Researcher: The target is an archaeal Holliday junction resolvase: MSKIKGRNFENYVKKKLEREGYFVVRSAASKLPDLVALKGDEILLVECKFNNYLPESDRRALLRIKNLVPRARIILATHELGRVVFKEIE

The starting minibinder is: DEERRKIRRAIIFALTILIELLKKRRDNGEAKKEPDKDDENAIKEKLKGIKNPKIAAVILAFLLAALKSVKSKEEANRMIAKAKRQRREAKRQ

Structure prediction before any mutation:
Amino acid sequence: MSKIKGRNFENYVKKKLEREGYFVVRSAASKLPDLVALKGDEILLVECKFNNYLPESDRRALLRIKNLVPRARIILATHELGRVVFKEIE
Amino acid sequence: DEERRKIRRAIIFALTILIELLKKRRDNGEAKKEPDKDDENAIKEKLKGIKNPKIAAVILAFLLAALKSVKSKEEANRMIAKAKRQRREAKRQ
């Protein structure tokens, strides 16, 4: 996916999470997923994959993040038929 | 759940630091300034009270990303208001 399309999708996911009450920022660190979202006692680390494709290497990287911050929820955000779908990575 | 309470307290603390940093930058005419090493070191010092270093690292990354995203005094004010709302919500739980 092109860098421009992926960045637009990230912005869309960020706005959607904000409407759901999360305080959301785009991560500056290369070791974190695309977005960090906070609400109450929740920390979401959100990876955005527009085409609903999560290579096994990316899945393992997300799980390593989960090992580092076990109480954070690791979320895959995808675009499916015109809408954002959130999937929790365990 | 003790671990959930620790995370909630850490989030409240992070939002408090963010509000403080945004107000200081806004009041000094530096709302859009890129965070530098001095900013990072000052934030690390504020985070010494967080015992879990992995949570502290996530909060540090969050704070730096939040500061980097602000490009005007108006954006700083909007982020302060949002952070205050989220902090109030976290305290109610």
């Amino acid at each position: 996916m092109s860098k421009i399309k992926g960045r637009n999708f990230e912005n869309y996911v960020k706005k959607k999470l904000e409407r759901e009450g999360y305080f959301v920022v785009r991560s500056a660190a290369s070791k974190l997923p695309d977005l960090v979202a906070l609400k109450g006692d929740e920390i979401l680390l959100v990876e955005c994959k527009f085409n609903n494709y999560l290579p096994e290497s990316d899945r393992r990287a997300l799980l390593r993040i989960k090992n580092l911050v076990p109480r954070a929820r690791i979320i895959l955000a995808t675009h499916e038929l015109g809408r954002v779908v959130f999937k929790e990575i365990e | 759940d003790e671990e959930r309470r620790k995370i909630r307290r850490a989030i409240i603390f992070a939002l408090t630091i963010l509000i403080e940093l945004l107000k200081k930058r806004r009041d000094n005419g530096e709302a859009k300034k890129e965070p530098d090493k001095d900013d990072e070191n000052a934030i690390k010092e504020k985070l010494k009270g967080i015992k879990n270093p992995k949570i502290a690292a996530v909060i540090l990354a969050f704070l730096l990303a939040a500061l980097k995203s602000v490009k005007s005094k108006e954006e700083a004010n909007r982020m302060i208001a949002k952070a205050k709302r989220q902090r109030r919500e976290a305290k109610r739980q």

Modeller: Every structure and binding outcome here is a computed prediction, not a measurement.

Researcher: Does the binder replacement F62L improve binding?

Modeller: No, the prediction is a regression. Phe62, on the binder's third helix, covers the target's strand residues Phe23, Val25, Val36 and Leu38. The variant has no reliable pose, so I can only infer that leucine is too small for this hydrophobic patch.

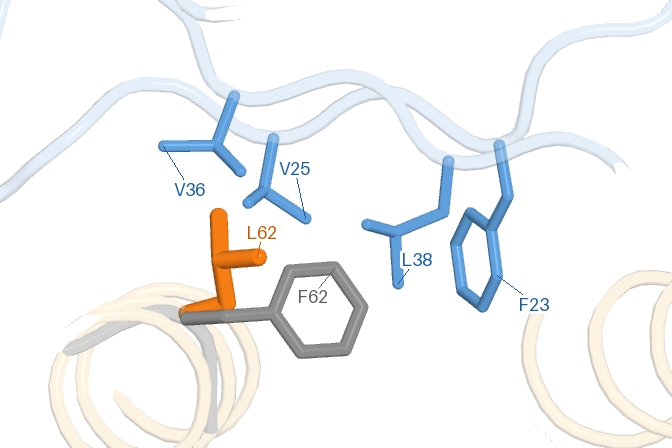
F62L overlaid on the parent's pose near target Phe23, Val25, Val36 and Leu38, with the old side chain gray, the new orange and target residues blue. Here and below, any dashes link polar atoms that lie close in one sampled model; the text counts only contacts that most of the models share.

Researcher: Does Q86H retain less affinity than the parent sequence?

Modeller: No, it is predicted to hold far more, and is carried forward. In the fourth helix, Gln86 touches target Phe23 and hydrogen-bonds to the Gly21 backbone. Histidine gives up that bond but lies against both Tyr22 and Phe23, which plausibly suit its flat ring.

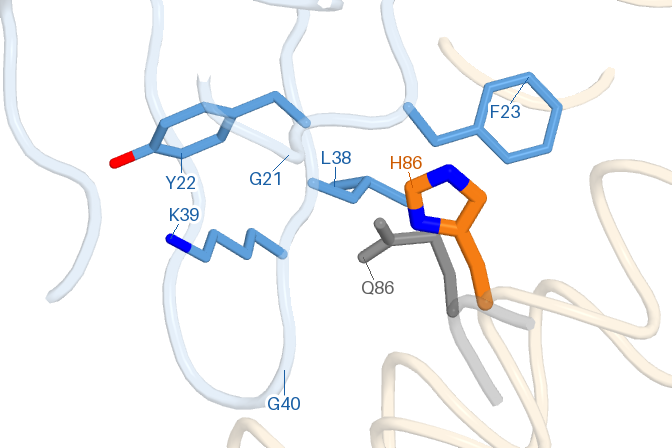
Q86H beside target Gly21, Tyr22 and Phe23.

Researcher: What do A61L and L64F do to the strength of the complex?

Modeller: Nothing notable in the prediction, so neither is kept. Both sit in the third helix. Leu61 rests on target Leu32, which alanine only grazes, while position 64 makes no lasting contact either way.

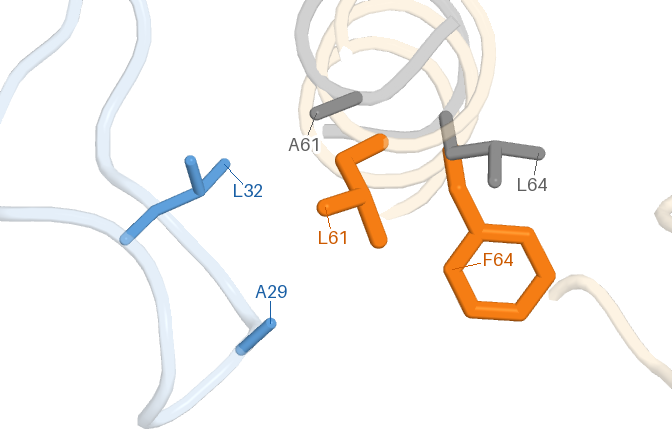
A61L and L64F with target Ala29 and Leu32.

Researcher: Do R8M and L64V reduce affinity?

Modeller: Yes, predicted affinity decreases. Methionine still touches target Asp41 but lacks arginine's complementary charge, and Val64 stays off the target. The first helix also loosens: binder Glu3 leaves target Arg71, and binder Ile7 leaves Asp41 and Ile43. Either replacement could be responsible.

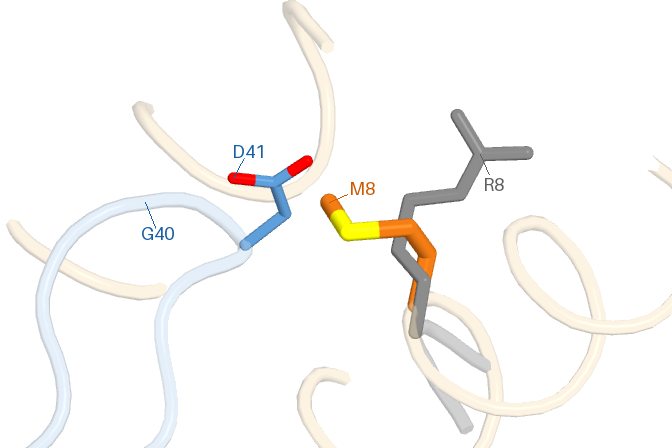
R8M near target Gly40 and Asp41, with the old binder laid onto the new pose.

Researcher: Is F62Y a gain or a loss?

Modeller: A predicted loss. Tyrosine keeps target Val25 and Leu38 and reaches Val36, but loses Phe23. Its hydroxyl may sit poorly on this nonpolar surface; alongside the leucine result, that suggests both size and hydrophobicity matter here.

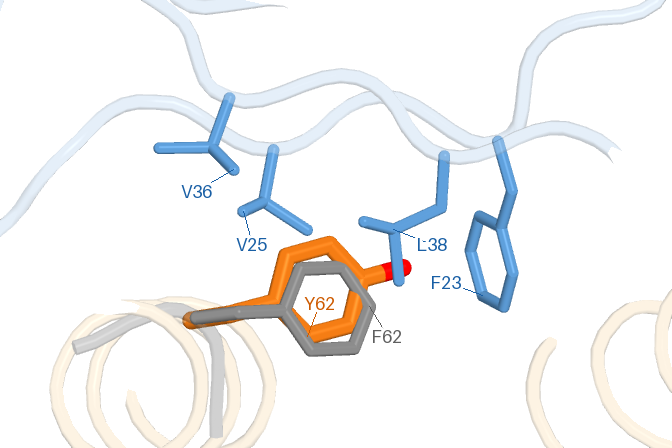
F62Y against target Phe23, Val25, Val36 and Leu38.

Researcher: Do I7T and N52D improve binding?

Modeller: Yes, a large predicted improvement, and both join the parent sequence. Thr7 keeps target Asp41 and Ile43 while giving up isoleucine's contacts with Glu42 and Arg71. In a binder loop, Asp52 forms a salt bridge to Arg71, where asparagine has no stable contact. That charge pairing may help, but neither replacement is tested alone.

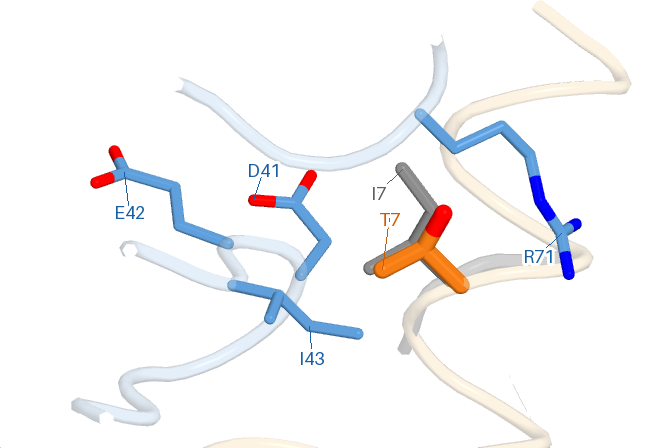
I7T near target Asp41, Glu42, Ile43 and Arg71.

Researcher: Does the variant with I11L and H86N retain less affinity?

Modeller: Yes, less is predicted. In the first helix, Leu11 keeps target Leu38, Asp41 and Ile43 but loses isoleucine's contact with Glu42. Asn86 keeps Phe23 but loses Tyr22. Both seem to cover less target surface, and their effects cannot be separated.

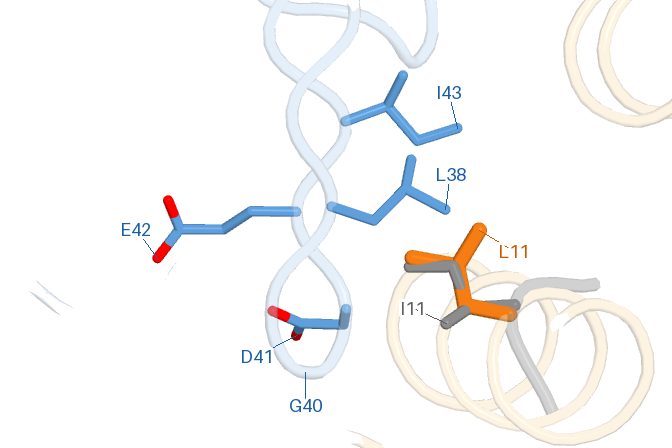
I11L beside target Leu38, Asp41, Glu42 and Ile43.

Researcher: What do I11S and D52W do to the complex?

Modeller: They are predicted to weaken it. Small, polar Ser11 only brushes target Leu38, Glu42 and Ile43, where isoleucine fits snugly. Trp52 leans on target Arg71 but cannot replace aspartate's salt bridge. Either loss might matter.

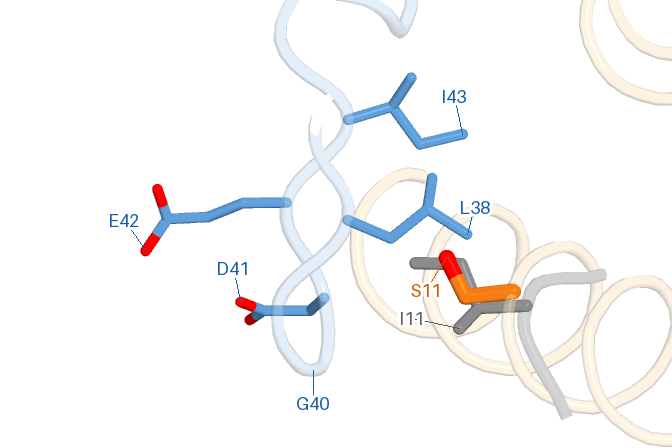
I11S facing target Leu38, Glu42 and Ile43.

Researcher: Do E3I and F62Y reduce affinity?

Modeller: Yes, computed affinity falls sharply. Ile3 still touches target Arg71, without glutamate's opposite charge, and Tyr62 again loses target Phe23. Tyrosine is unfavorable alone on an earlier parent, so it probably contributes; the share due to E3I is unclear.

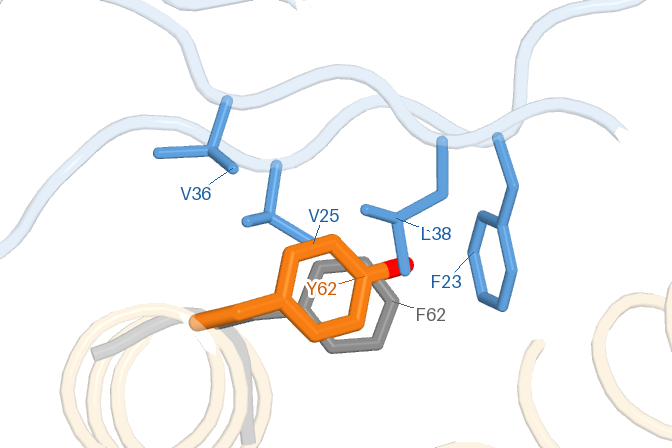
F62Y among target Phe23, Val25, Val36 and Leu38.

Researcher: Is A65S a gain or a loss?

Modeller: A wash in the prediction, so alanine stays. Serine keeps this third-helix position's contact with target Val25, adds Ser27 and hydrogen-bonds to the Ala28 backbone. Perhaps the bond only repays the cost of taking those polar groups out of water.

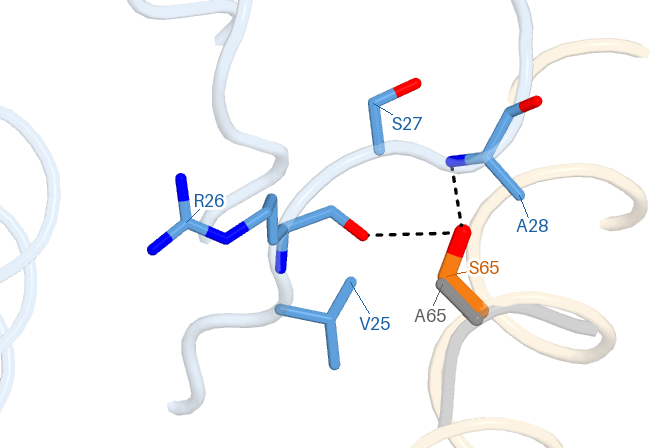
A65S beside target Val25, Ser27 and Ala28.

Researcher: Do R4K and A83P improve binding?

Modeller: No, the prediction is a severe regression, with no dependable pose. In the parent, Arg4 forms a salt bridge with target Asp41, and Ala83 just skims target Phe23. Lysine preserves the charge, whereas proline could disrupt the fourth helix, making it the likelier, though unproven, cause.

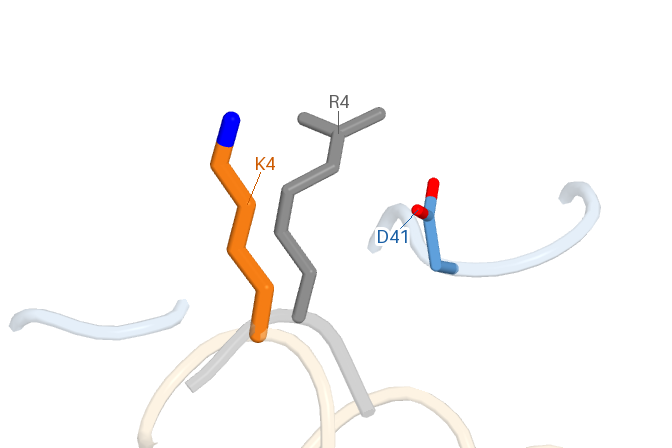
R4K near target Asp41, overlaid on the parent's pose.

Researcher: Does the variant with I55L and A90L retain less affinity?

Modeller: Yes, far less is predicted. In the third helix, Ile55 rests against target Arg71, whereas leucine only grazes Ile43. In the fourth, Leu90 meets target Gly40 as alanine does, possibly crowding that loop. Binder Ile11 also loses target Glu42, although binder Lys54 gains a hydrogen bond to the Asn67 backbone.

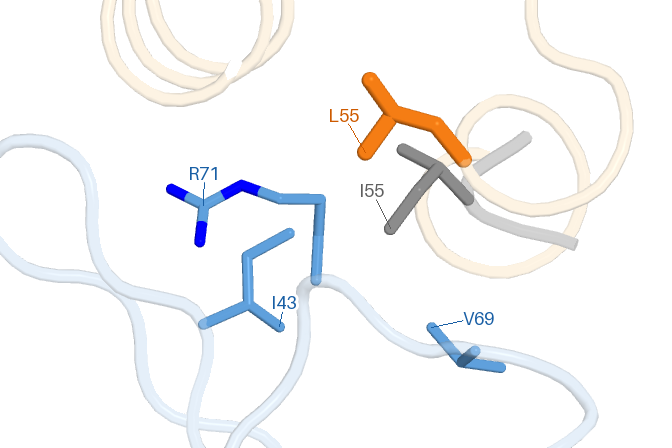
I55L near target Ile43, Val69 and Arg71.

Researcher: What do K54G and S69E do to the complex?

Modeller: They are predicted to strengthen it, and both are carried forward. Glycine gives up most of Lys54's contact with target Leu68 and Val69. Further along the third helix, Glu69 reaches target Val25 and hydrogen-bonds to the Arg26 backbone, where serine makes no steady contact. That longer reach could explain the gain, but it is not isolated.

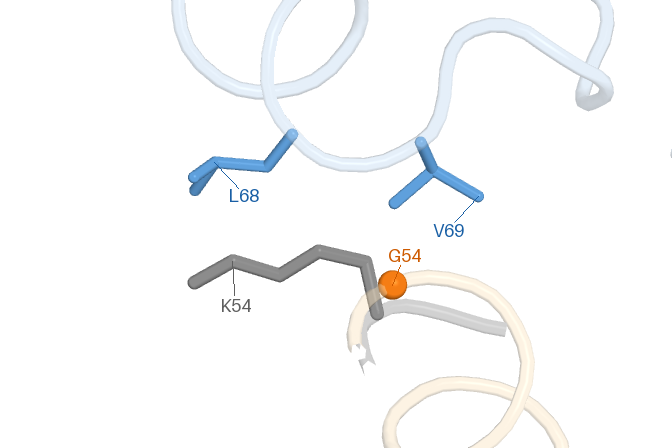
K54G beside target Leu68 and Val69.

Researcher: Do I11M and A65V reduce affinity?

Modeller: Yes, modelled affinity decreases. Met11 keeps target Leu38 and Ile43 but loses Asp41 and Glu42, while Val65 touches Val25 as alanine does. Binder Glu3, Phe62 and Ala90 also lose target Arg71, Val36 and Gly40, respectively, suggesting that the pair unsettles the wider fit.

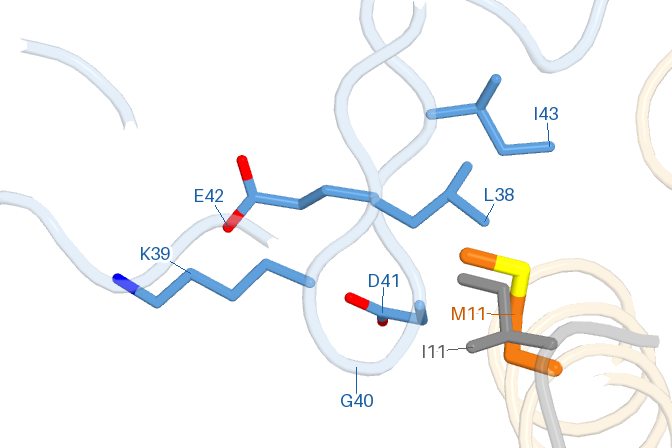
I11M against target Leu38, Asp41, Glu42 and Ile43.

Researcher: Is the variant with I55L and Q93H a gain or a loss?

Modeller: Neither, by prediction, so it is not kept. Leu55 again loosens the contact with target Arg71, and terminal His93 loses glutamine's faint touch on Gly40 and Asp41. This points to A90L in the earlier large drop, although the parent sequence differs.

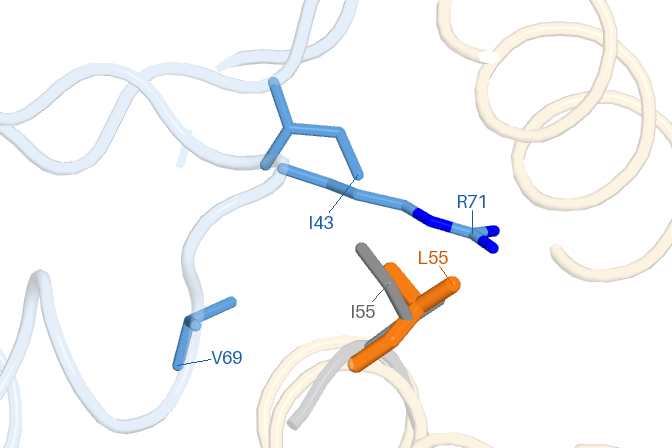
I55L with target Ile43, Val69 and Arg71.

Researcher: Does K82L improve binding?

Modeller: No, predicted binding is neither better nor worse, so lysine stays. Both side chains touch target Phe23 from the fourth helix, so lysine's hydrocarbon stem may suffice. Elsewhere, binder Glu69 gains a salt bridge to target Lys14, and binder Lys6 replaces Glu3 against target Arg71.

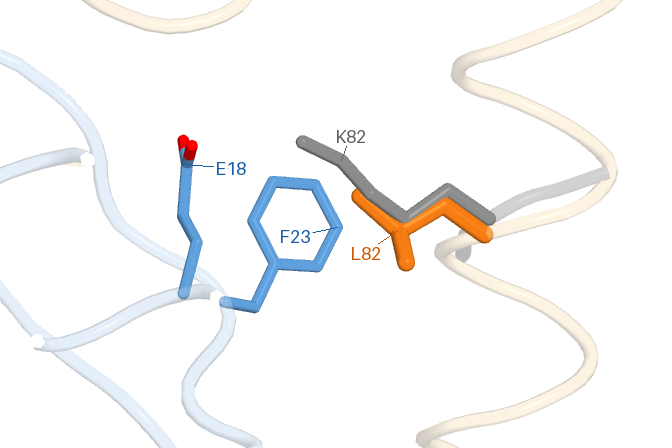
K82L near target Glu18 and Phe23.

Researcher: Does A83E retain less affinity?

Modeller: Yes, far less is predicted, and no trustworthy pose emerges. Ala83 sits at the edge of target Phe23. A larger, charged side chain may not fit beside that ring, or may disturb the binder's own packing.

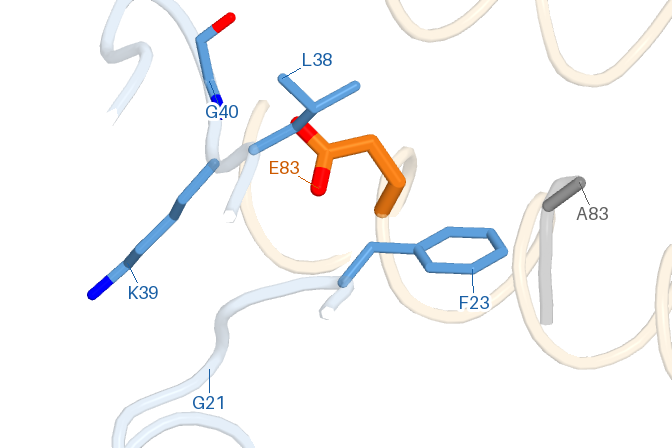
A83E near target Phe23 and Leu38, overlaid on the parent's pose.

Researcher: What does H86L do to the complex?

Modeller: Nothing notable is predicted, so histidine stays. Leucine keeps target Phe23 but loses Tyr22, while binder Glu69 gains a salt bridge to target Lys14. The Tyr22 contact thus seems dispensable; histidine and leucine may both cover Phe23 better than the original polar amide.

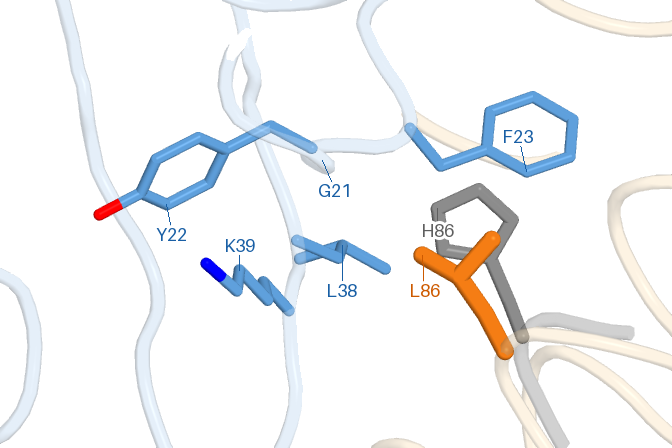
H86L beside target Tyr22 and Phe23.

Researcher: Which design is best overall?

Modeller: The one combining I7T, N52D, K54G, S69E and Q86H. It is predicted to bind far better than the start, with a confidently modelled interface, although the Asp52 salt bridge is not among its steady contacts.

Its sequence is: DEERRKTRRAIIFALTILIELLKKRRDNGEAKKEPDKDDENAIKEKLKGIKDPGIAAVILAFLLAALKEVKSKEEANRMIAKAKRHRREAKRQ

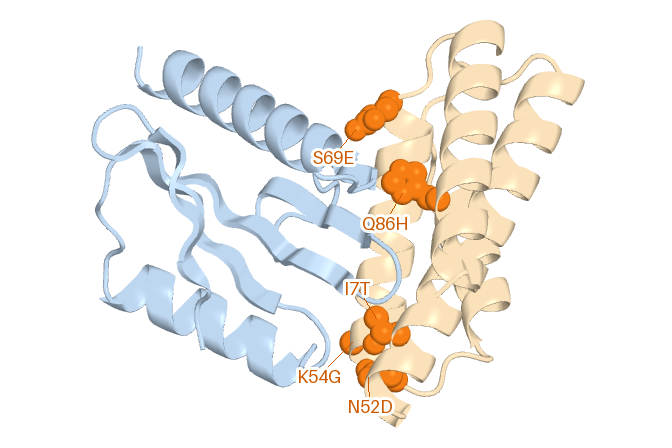
The final complex, with the target pale blue, the binder pale orange and side chains differing from the start as orange spheres.

Researcher: What does this target want from a binder?

Modeller: The predictions favor hydrophobic cover over its strands. Binder Phe62 spans target Phe23, Val25, Val36 and Leu38, while binder Leu15, Leu18, Met79 and Lys82 also gather at Phe23, with histidine or leucine at 86. Binder Ile11 fits against target Leu38 and Ile43, and every variant replacing it fares worse, though always with a second replacement.

Around that core, they favor polar partners: binder Arg4 and Arg8 by target Asp41, Glu3 and perhaps Asp52 near target Arg71, and Glu69 at the target's Arg26 backbone. Thr7 and Gly54 are supported only as members of pairs.

They disfavor leucine or tyrosine at binder position 62, glutamate and probably proline at 83, and possibly bulk at 90. Extra contacts from positions 61 and 65 bring no predicted benefit.